Biochemist: The target is a RelE/ParE family toxin from a type II toxin-antitoxin system of Phaeodactylibacter.

Its sequence is: MVKKYKVRITPKARQDLSQIVQYLRRSESNTVATNVKRGIMEAIGRLETYPESHEAFKEISTEQVVFRRMLKWEYKIVYTVDKEELVVLVVKIYHSHQRQEEIIDELKS

The starting nanobody is: DVQLQASGGGSVQAGGSLRLSCVASQNILRIFTLGWYRQVPGSQRERVALIFGDSTNYAGSVEGRFTISRDNAKNSIYLQMNNLKPEDSAVYYCRAGNSPSYWGQGTQVTVSS

Predicted starting complex, target first:
Amino acid sequence: MVKKYKVRITPKARQDLSQIVQYLRRSESNTVATNVKRGIMEAIGRLETYPESHEAFKEISTEQVVFRRMLKWEYKIVYTVDKEELVVLVVKIYHSHQRQEEIIDELKS
Amino acid sequence: DVQLQASGGGSVQAGGSLRLSCVASQNILRIFTLGWYRQVPGSQRERVALIFGDSTNYAGSVEGRFTISRDNAKNSIYLQMNNLKPEDSAVYYCRAGNSPSYWGQGTQVTVSS
């Protein structure tokens, strides 16, 4: 039977999503912002099965902690997996055009 | 290396309270599943309380009596244990989870009737 993970979003990642949605409301429309939020949340929800099938985020992953990253449209979703308690924590959501060094620095701080 | 150091155990009479602390050596607690576990000799380690994101989870035997909390500024998690019972006696371990997971060295809690 396929293991089912509890998927949760950290306060920081929830803030990230809110900022993306707010930006899209201003620059596009309420409809676009709603559709993007829904799509990102649906992609996050799929992590409840096979969360380890996505690529490791090698630039920040160390012997001490493994980050994984998935793509939805031009947004990247960074998460960690606890195989013992069956928990996925989404820790960062960012647009592909954001500087990767800044994302890495934030996750290490 | 990530190191966790647990403290706050001791002896107390039934009905009493204790507060366990667990301090991490690095500022990493906000990206992990965090928890307290306990073990008596001859038994498997059992989950007591978890924090993950904004959610908490408790074993049924401690719900309403124990509270897990986190202070990111102090790199610490806590377990407030109220209305303690003799069956709560165990070595308590803190854990920061993901791959790999990290465990504290344990702190003994002894509750006398």

Where does the nanobody sit?

Structural biologist: It covers several strands and the neighbouring loops and helices, a surface with both hydrophobic and charged patches. All structures and outcomes here are computed predictions, not measurements. Residues are numbered sequentially along each chain, not by an antibody scheme.

Biochemist: Each trial is compared with the baseline, the best design so far, and only replacements that improve on it carry forward. What does P100A in CDR3 do?

Structural biologist: Predicted binding is essentially unchanged. The proline rests against target Q64, whereas alanine has no lasting contact. A hydrogen bond to the backbone of target V66 passes from binder S99 to N98, so the loop may compensate.

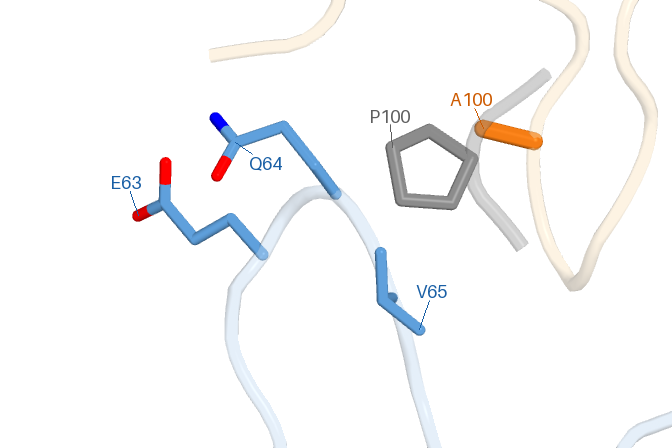
P100A beside target E63, Q64 and V65, with the old side chain gray, the new one orange and target residues blue. Only one of the repeated predictions is pictured each time, with dashes for its possible hydrogen bonds; the description keeps to bonds found in a majority of the models.

Biochemist: What about T33W in CDR1?

Structural biologist: It ranks far lower. Threonine hydrogen-bonds to target D82 and lies against D82 and E85. With tryptophan, the nanobody has no reliable placement. The large ring probably does not fit this polar spot.

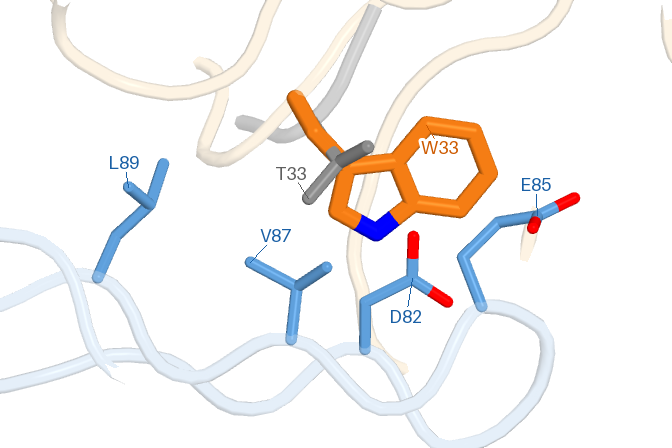
T33W laid onto the earlier design's pose, with target D82, E85, V87 and L89.

Biochemist: And I31Y, in the same loop?

Structural biologist: Predicted binding is improved, and Y31 enters the baseline. Tyrosine keeps isoleucine's contacts with target F67 and V91 and its backbone hydrogen bond to T80. It gives up target V65 but reaches L107, both packing against it and hydrogen-bonding to its backbone. A ring tipped with a hydroxyl seems to suit this hydrophobic patch with a polar edge.

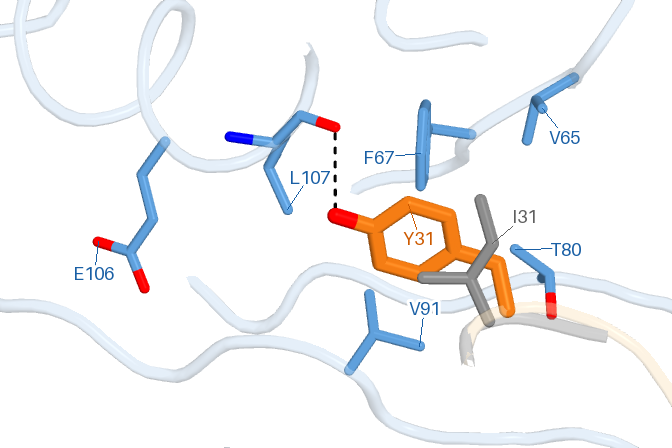
I31Y among target V65, F67, T80, V91 and L107.

Biochemist: How does F32R fare next door?

Structural biologist: It is far inferior by the score. Phenylalanine lies against target V65, while the arginine variant cannot be placed with confidence. Putting a charge in nonpolar surroundings is a plausible cause.

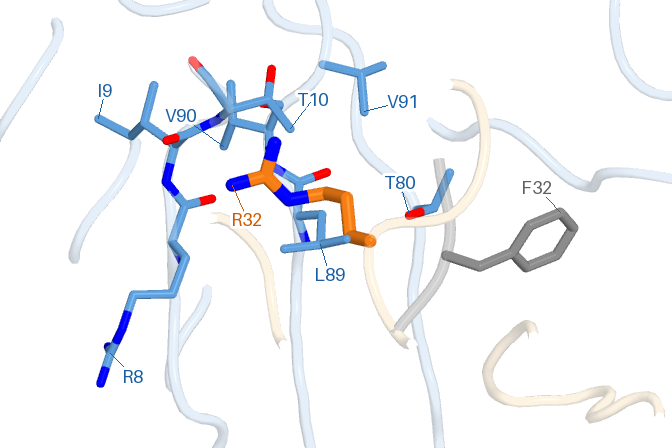
F32R laid onto the earlier design's pose, near target R8, T80, L89 and V91.

Biochemist: What happens with N57E in CDR2 together with Y102T in CDR3?

Structural biologist: The pair ranks higher, and both carry forward. Binder N57 has no stable partner, but glutamate forms a salt bridge with target K6. Threonine gives up the tyrosine's packing on target Q64 and its hydrogen bonds to the E63 and Q64 backbone, while binder D1 and V2 make new contacts with Q64. This trial cannot assign the gain to either replacement.

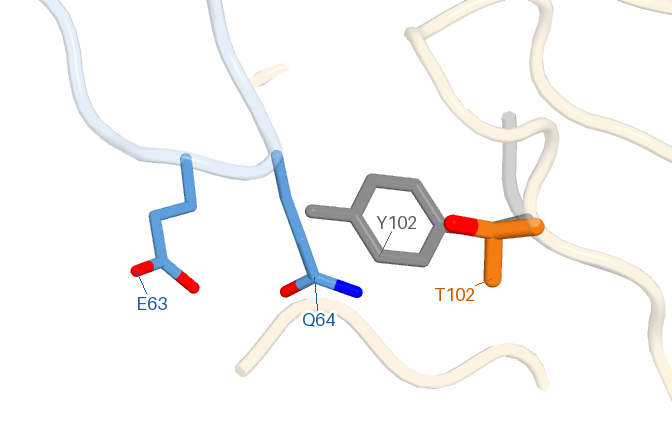
Y102T beside target E63 and Q64.

Biochemist: And R30S in CDR1 with N98E in CDR3?

Structural biologist: Together they are expected to hurt. Binder R30 and N98 hydrogen-bond to the target backbone at S109 and Q64, respectively, and both bonds disappear. Serine only grazes the target. Glutamate meets target V81 but lies near target E52, which may repel it. Either replacement could be responsible.

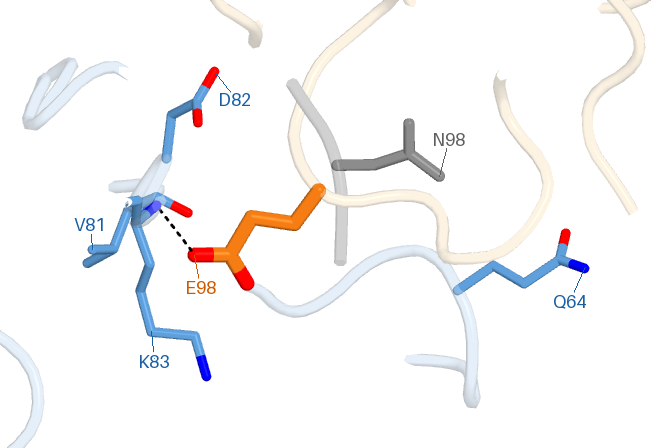
N98E with target Q64, V81, D82 and K83.

Biochemist: What does N98S do alone?

Structural biologist: It ranks about level. Serine also loses the bond to the target Q64 backbone, so that loss alone is unlikely to explain the previous result.

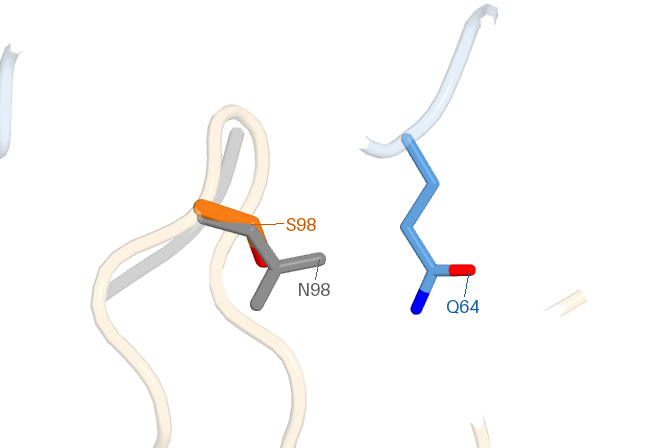
N98S next to target Q64.

Biochemist: Back in CDR1, how about F32T?

Structural biologist: Predicted binding is reduced. Phenylalanine covers target V65 and T80 in this baseline. Threonine hydrogen-bonds to T80 and touches V81, D82 and V87, but neighbouring binder Y31 loses its contact with target F67 and its backbone bond to T80. Binder R30 also lets go of target S109. The smaller residue may gain its contacts by pulling the loop out of position.

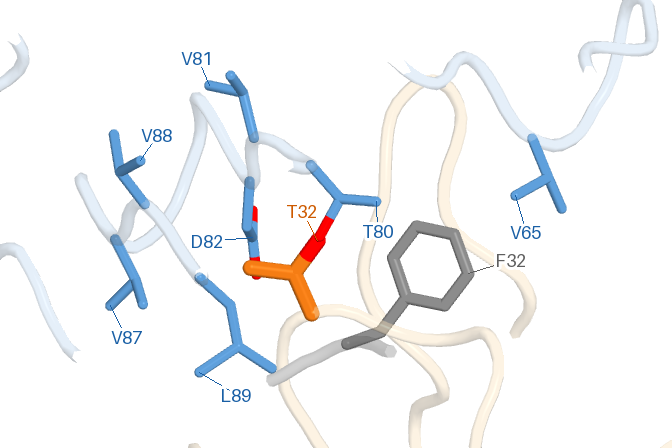
F32T among target V65, T80, V81, D82 and V87.

Biochemist: What comes of S101T in CDR3?

Structural biologist: The ranking hardly moves. Both side chains carry a hydroxyl and hydrogen-bond to target E84, and the extra methyl brings no apparent benefit.

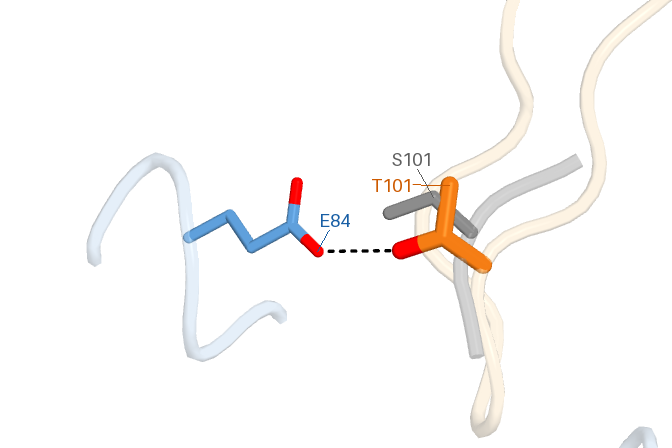
S101T beside target E84.

Biochemist: And G97A with N98S?

Structural biologist: Predicted binding stays about the same. Alanine rests on target D82, which glycine only skims, and serine swaps the backbone hydrogen bond at target Q64 for packing. Binder T33 loses its bond to target D82 and its contact with E85, so gains and losses may cancel.

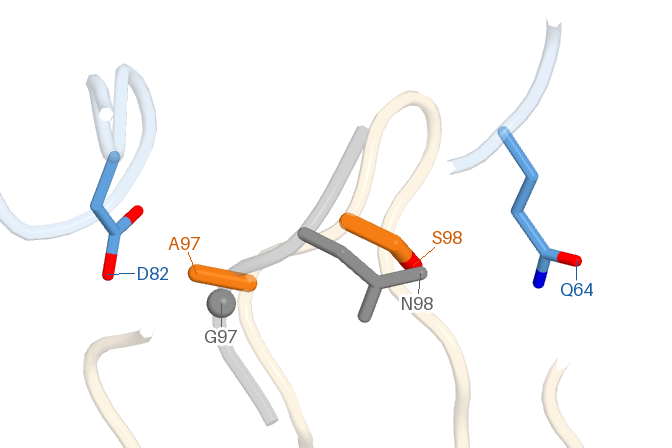
G97A and N98S with target Q64 and D82.

Biochemist: How do D54E in CDR2 and S99Y in CDR3 compare with the baseline?

Structural biologist: They are roughly equal to it by the score. Either acid at binder position 54 touches target P11 and pairs with R14. Tyrosine keeps serine's backbone-to-backbone bond with target Q64, which needs no particular side chain, and adds contact with K83 without evident net gain.

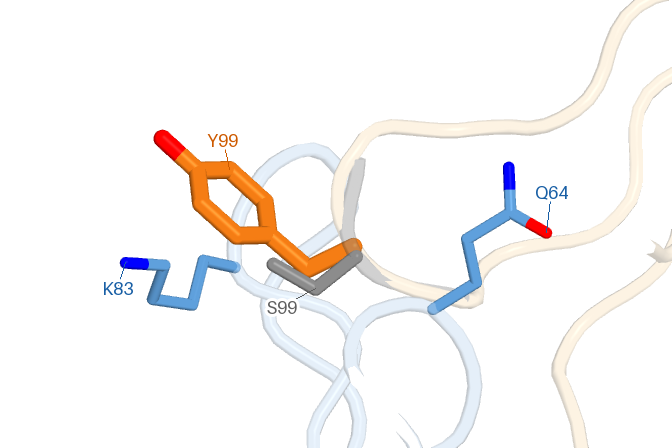
S99Y near target Q64 and K83.

Biochemist: What about S99E with S101R?

Structural biologist: That design ranks lower. Glutamate loses the backbone bond to target Q64, and arginine loses the hydrogen bond to target E84 without forming a salt bridge. An opposite charge nearby does not guarantee a pairing. Binder V2 and N98 also lose their bonds to Q64, suggesting a wider disturbance, though the two replacements' effects cannot be separated.

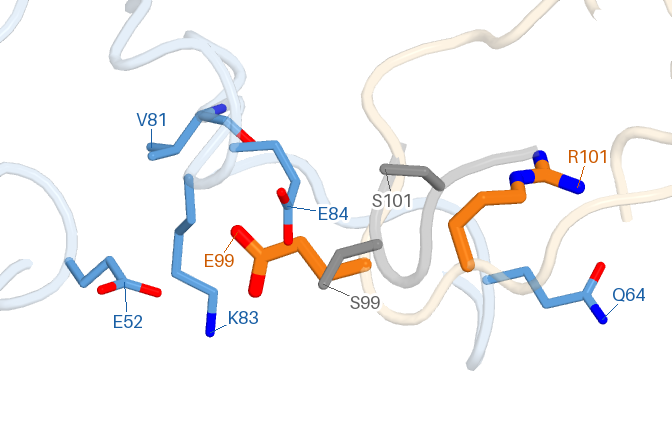
S99E and S101R with target Q64, V81, K83 and E84.

Biochemist: And S55T in CDR2?

Structural biologist: It is superior by the score and joins the baseline. Serine hydrogen-bonds to target R8, whereas threonine hardly reaches it. Elsewhere, binder N27 gains a bond to the target K108 backbone, while binder D1 and V2 lose contacts with target Q64. These changes do not clearly explain the improvement.

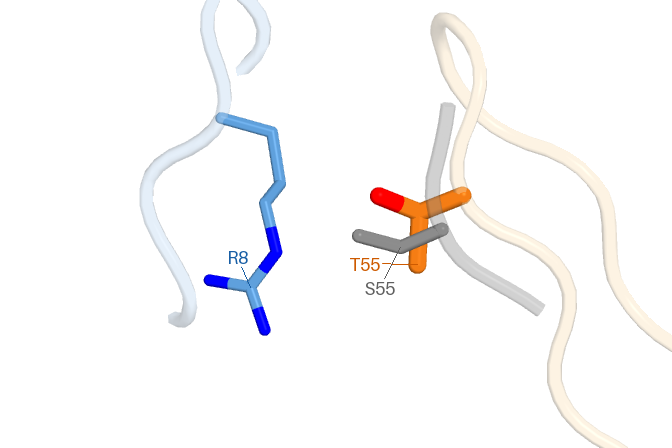
S55T beside target R8.

Biochemist: How does F32T behave on this baseline?

Structural biologist: Again it is expected to hurt. Threonine trades the ring's contact with target V65 for hydrogen bonds to T80 and the V81 backbone, plus nearby packing. Once more, binder Y31 leaves target F67 and binder R30 loses target S109. The repeat supports the idea that phenylalanine helps position CDR1.

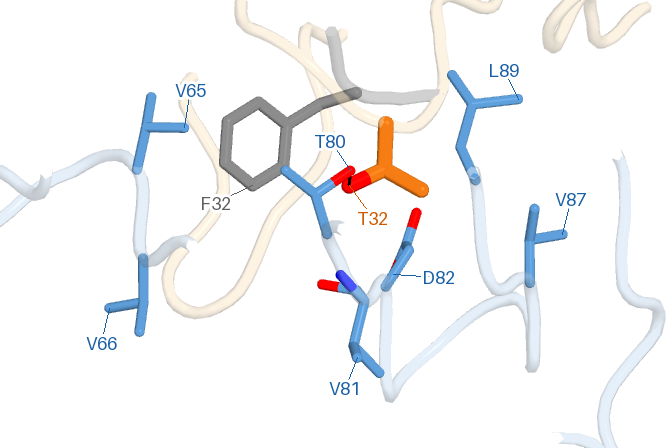
F32T with target V65, T80, V81, D82 and V87.

Biochemist: What does E57Q do in CDR2?

Structural biologist: Predicted binding is about unchanged, although glutamine loses the salt bridge and only brushes target K6. The bridge therefore looks dispensable here, which cautions against crediting it for the earlier gain from N57E with Y102T.

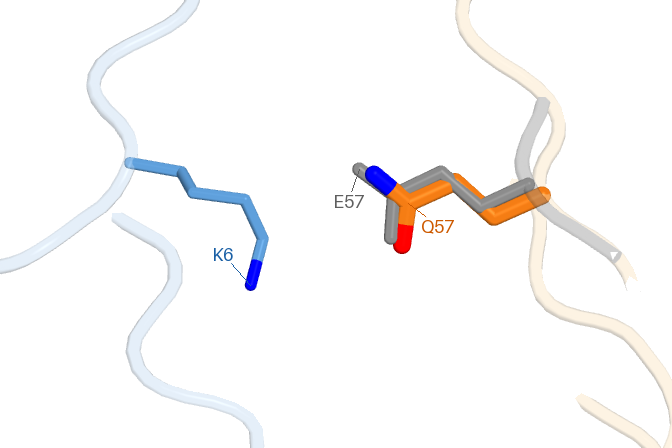
E57Q next to target K6.

Biochemist: And L29M in CDR1?

Structural biologist: It ranks alongside the baseline. Leucine and methionine both make only glancing contact with target V65, so there is probably little at stake in this swap.

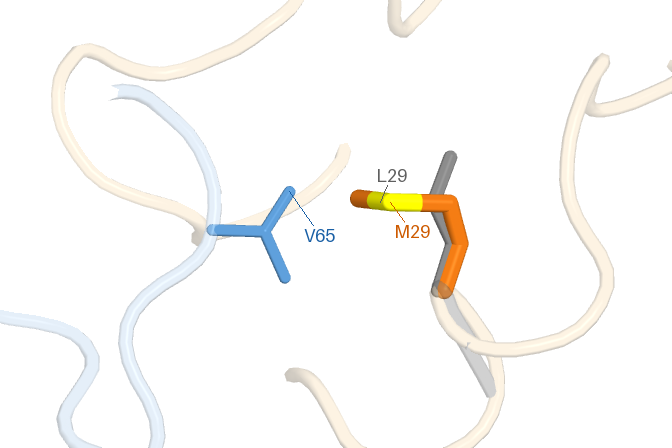
L29M near target V65.

Biochemist: What happens when F32Y comes with D54G?

Structural biologist: The combination is inferior by the score. Tyrosine preserves the ring's packing on target V65 and T80 and adds a hydrogen bond to the V66 backbone. Glycine loses both the contact with target P11 and the salt bridge to R14. That loss is a plausible cause, but neither replacement is isolated.

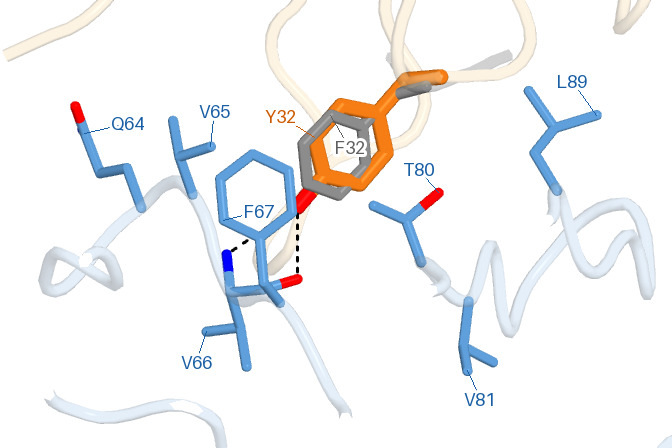
F32Y among target V65, V66, F67 and T80.

Biochemist: How about L50G with G53D, both in CDR2?

Structural biologist: Predicted binding is greatly reduced. Removing the leucine side chain ends its packing against target E85. Aspartate, where glycine scarcely meets the target, contacts R8 and T10 and forms a salt bridge with R14. Lost support at binder position 50 or strain at 53 might outweigh those additions.

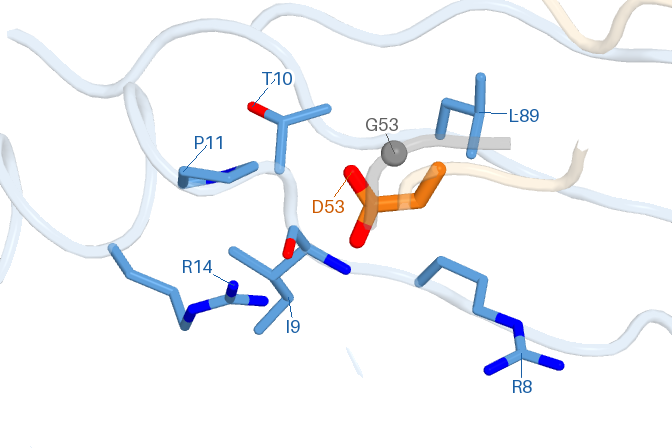
G53D with target R8, T10, P11 and R14.

Biochemist: And G97V in CDR3?

Structural biologist: It ranks lower. Glycine lightly touches target V81 and D82, while valine only grazes Q64. Hydrogen bonds from binder N27, T33 and N98 to the target disappear. Since alanine is tolerated alongside N98S, the bulkier, branched valine may distort the loop.

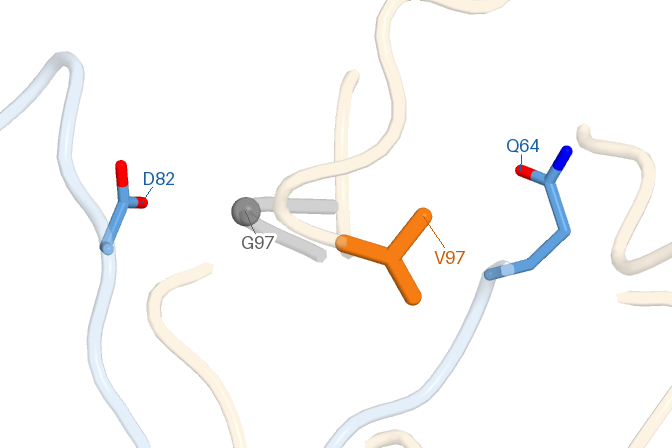
G97V near target Q64 and D82.

Biochemist: Which design is best overall?

Structural biologist: The one carrying I31Y, S55T, N57E and Y102T. It ranks far higher than the start, and its interface is predicted with confidence.

Its sequence is: DVQLQASGGGSVQAGGSLRLSCVASQNILRYFTLGWYRQVPGSQRERVALIFGDTTEYAGSVEGRFTISRDNAKNSIYLQMNNLKPEDSAVYYCRAGNSPSTWGQGTQVTVSS

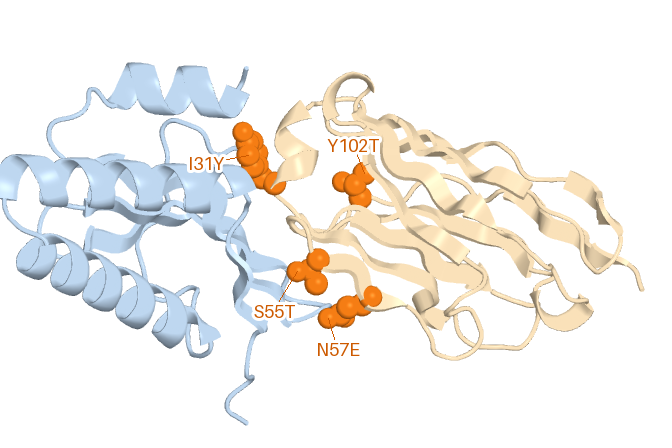
The whole final complex, with the target pale blue, the binder pale orange and side chains that differ from the start as orange spheres.

Biochemist: So what does this target want from a binder?

Structural biologist: The predictions favor an aromatic pair in CDR1: Y31 against target F67, V91 and L107, and F32 over target V65 and T80. Beside them, binder N27 and R30 hydrogen-bond to the target's C-terminal backbone.

Around that patch, the favored design is polar. Small T33 meets target D82, binder R95 pairs with target D82 and E84, and binder Y37, R47 and L50 surround target E85, although Y37, R47 and R95 are never varied. Either acid at binder position 54 suits target R14, threonine is preferred to serine at 55, and the charge at 57 appears optional. CDR3 follows the backbone of target Q64, with a small residue at binder position 97 and a hydroxyl at 101 for target E84.

On the binder, the predictions argue against tryptophan at 33, arginine or threonine at 32, and valine at 97. They also disfavor the paired replacements that add charges to CDR3 or strip L50 or D54 down to glycine. Above all, they favor new contacts that leave the neighbouring CDR1 packing intact.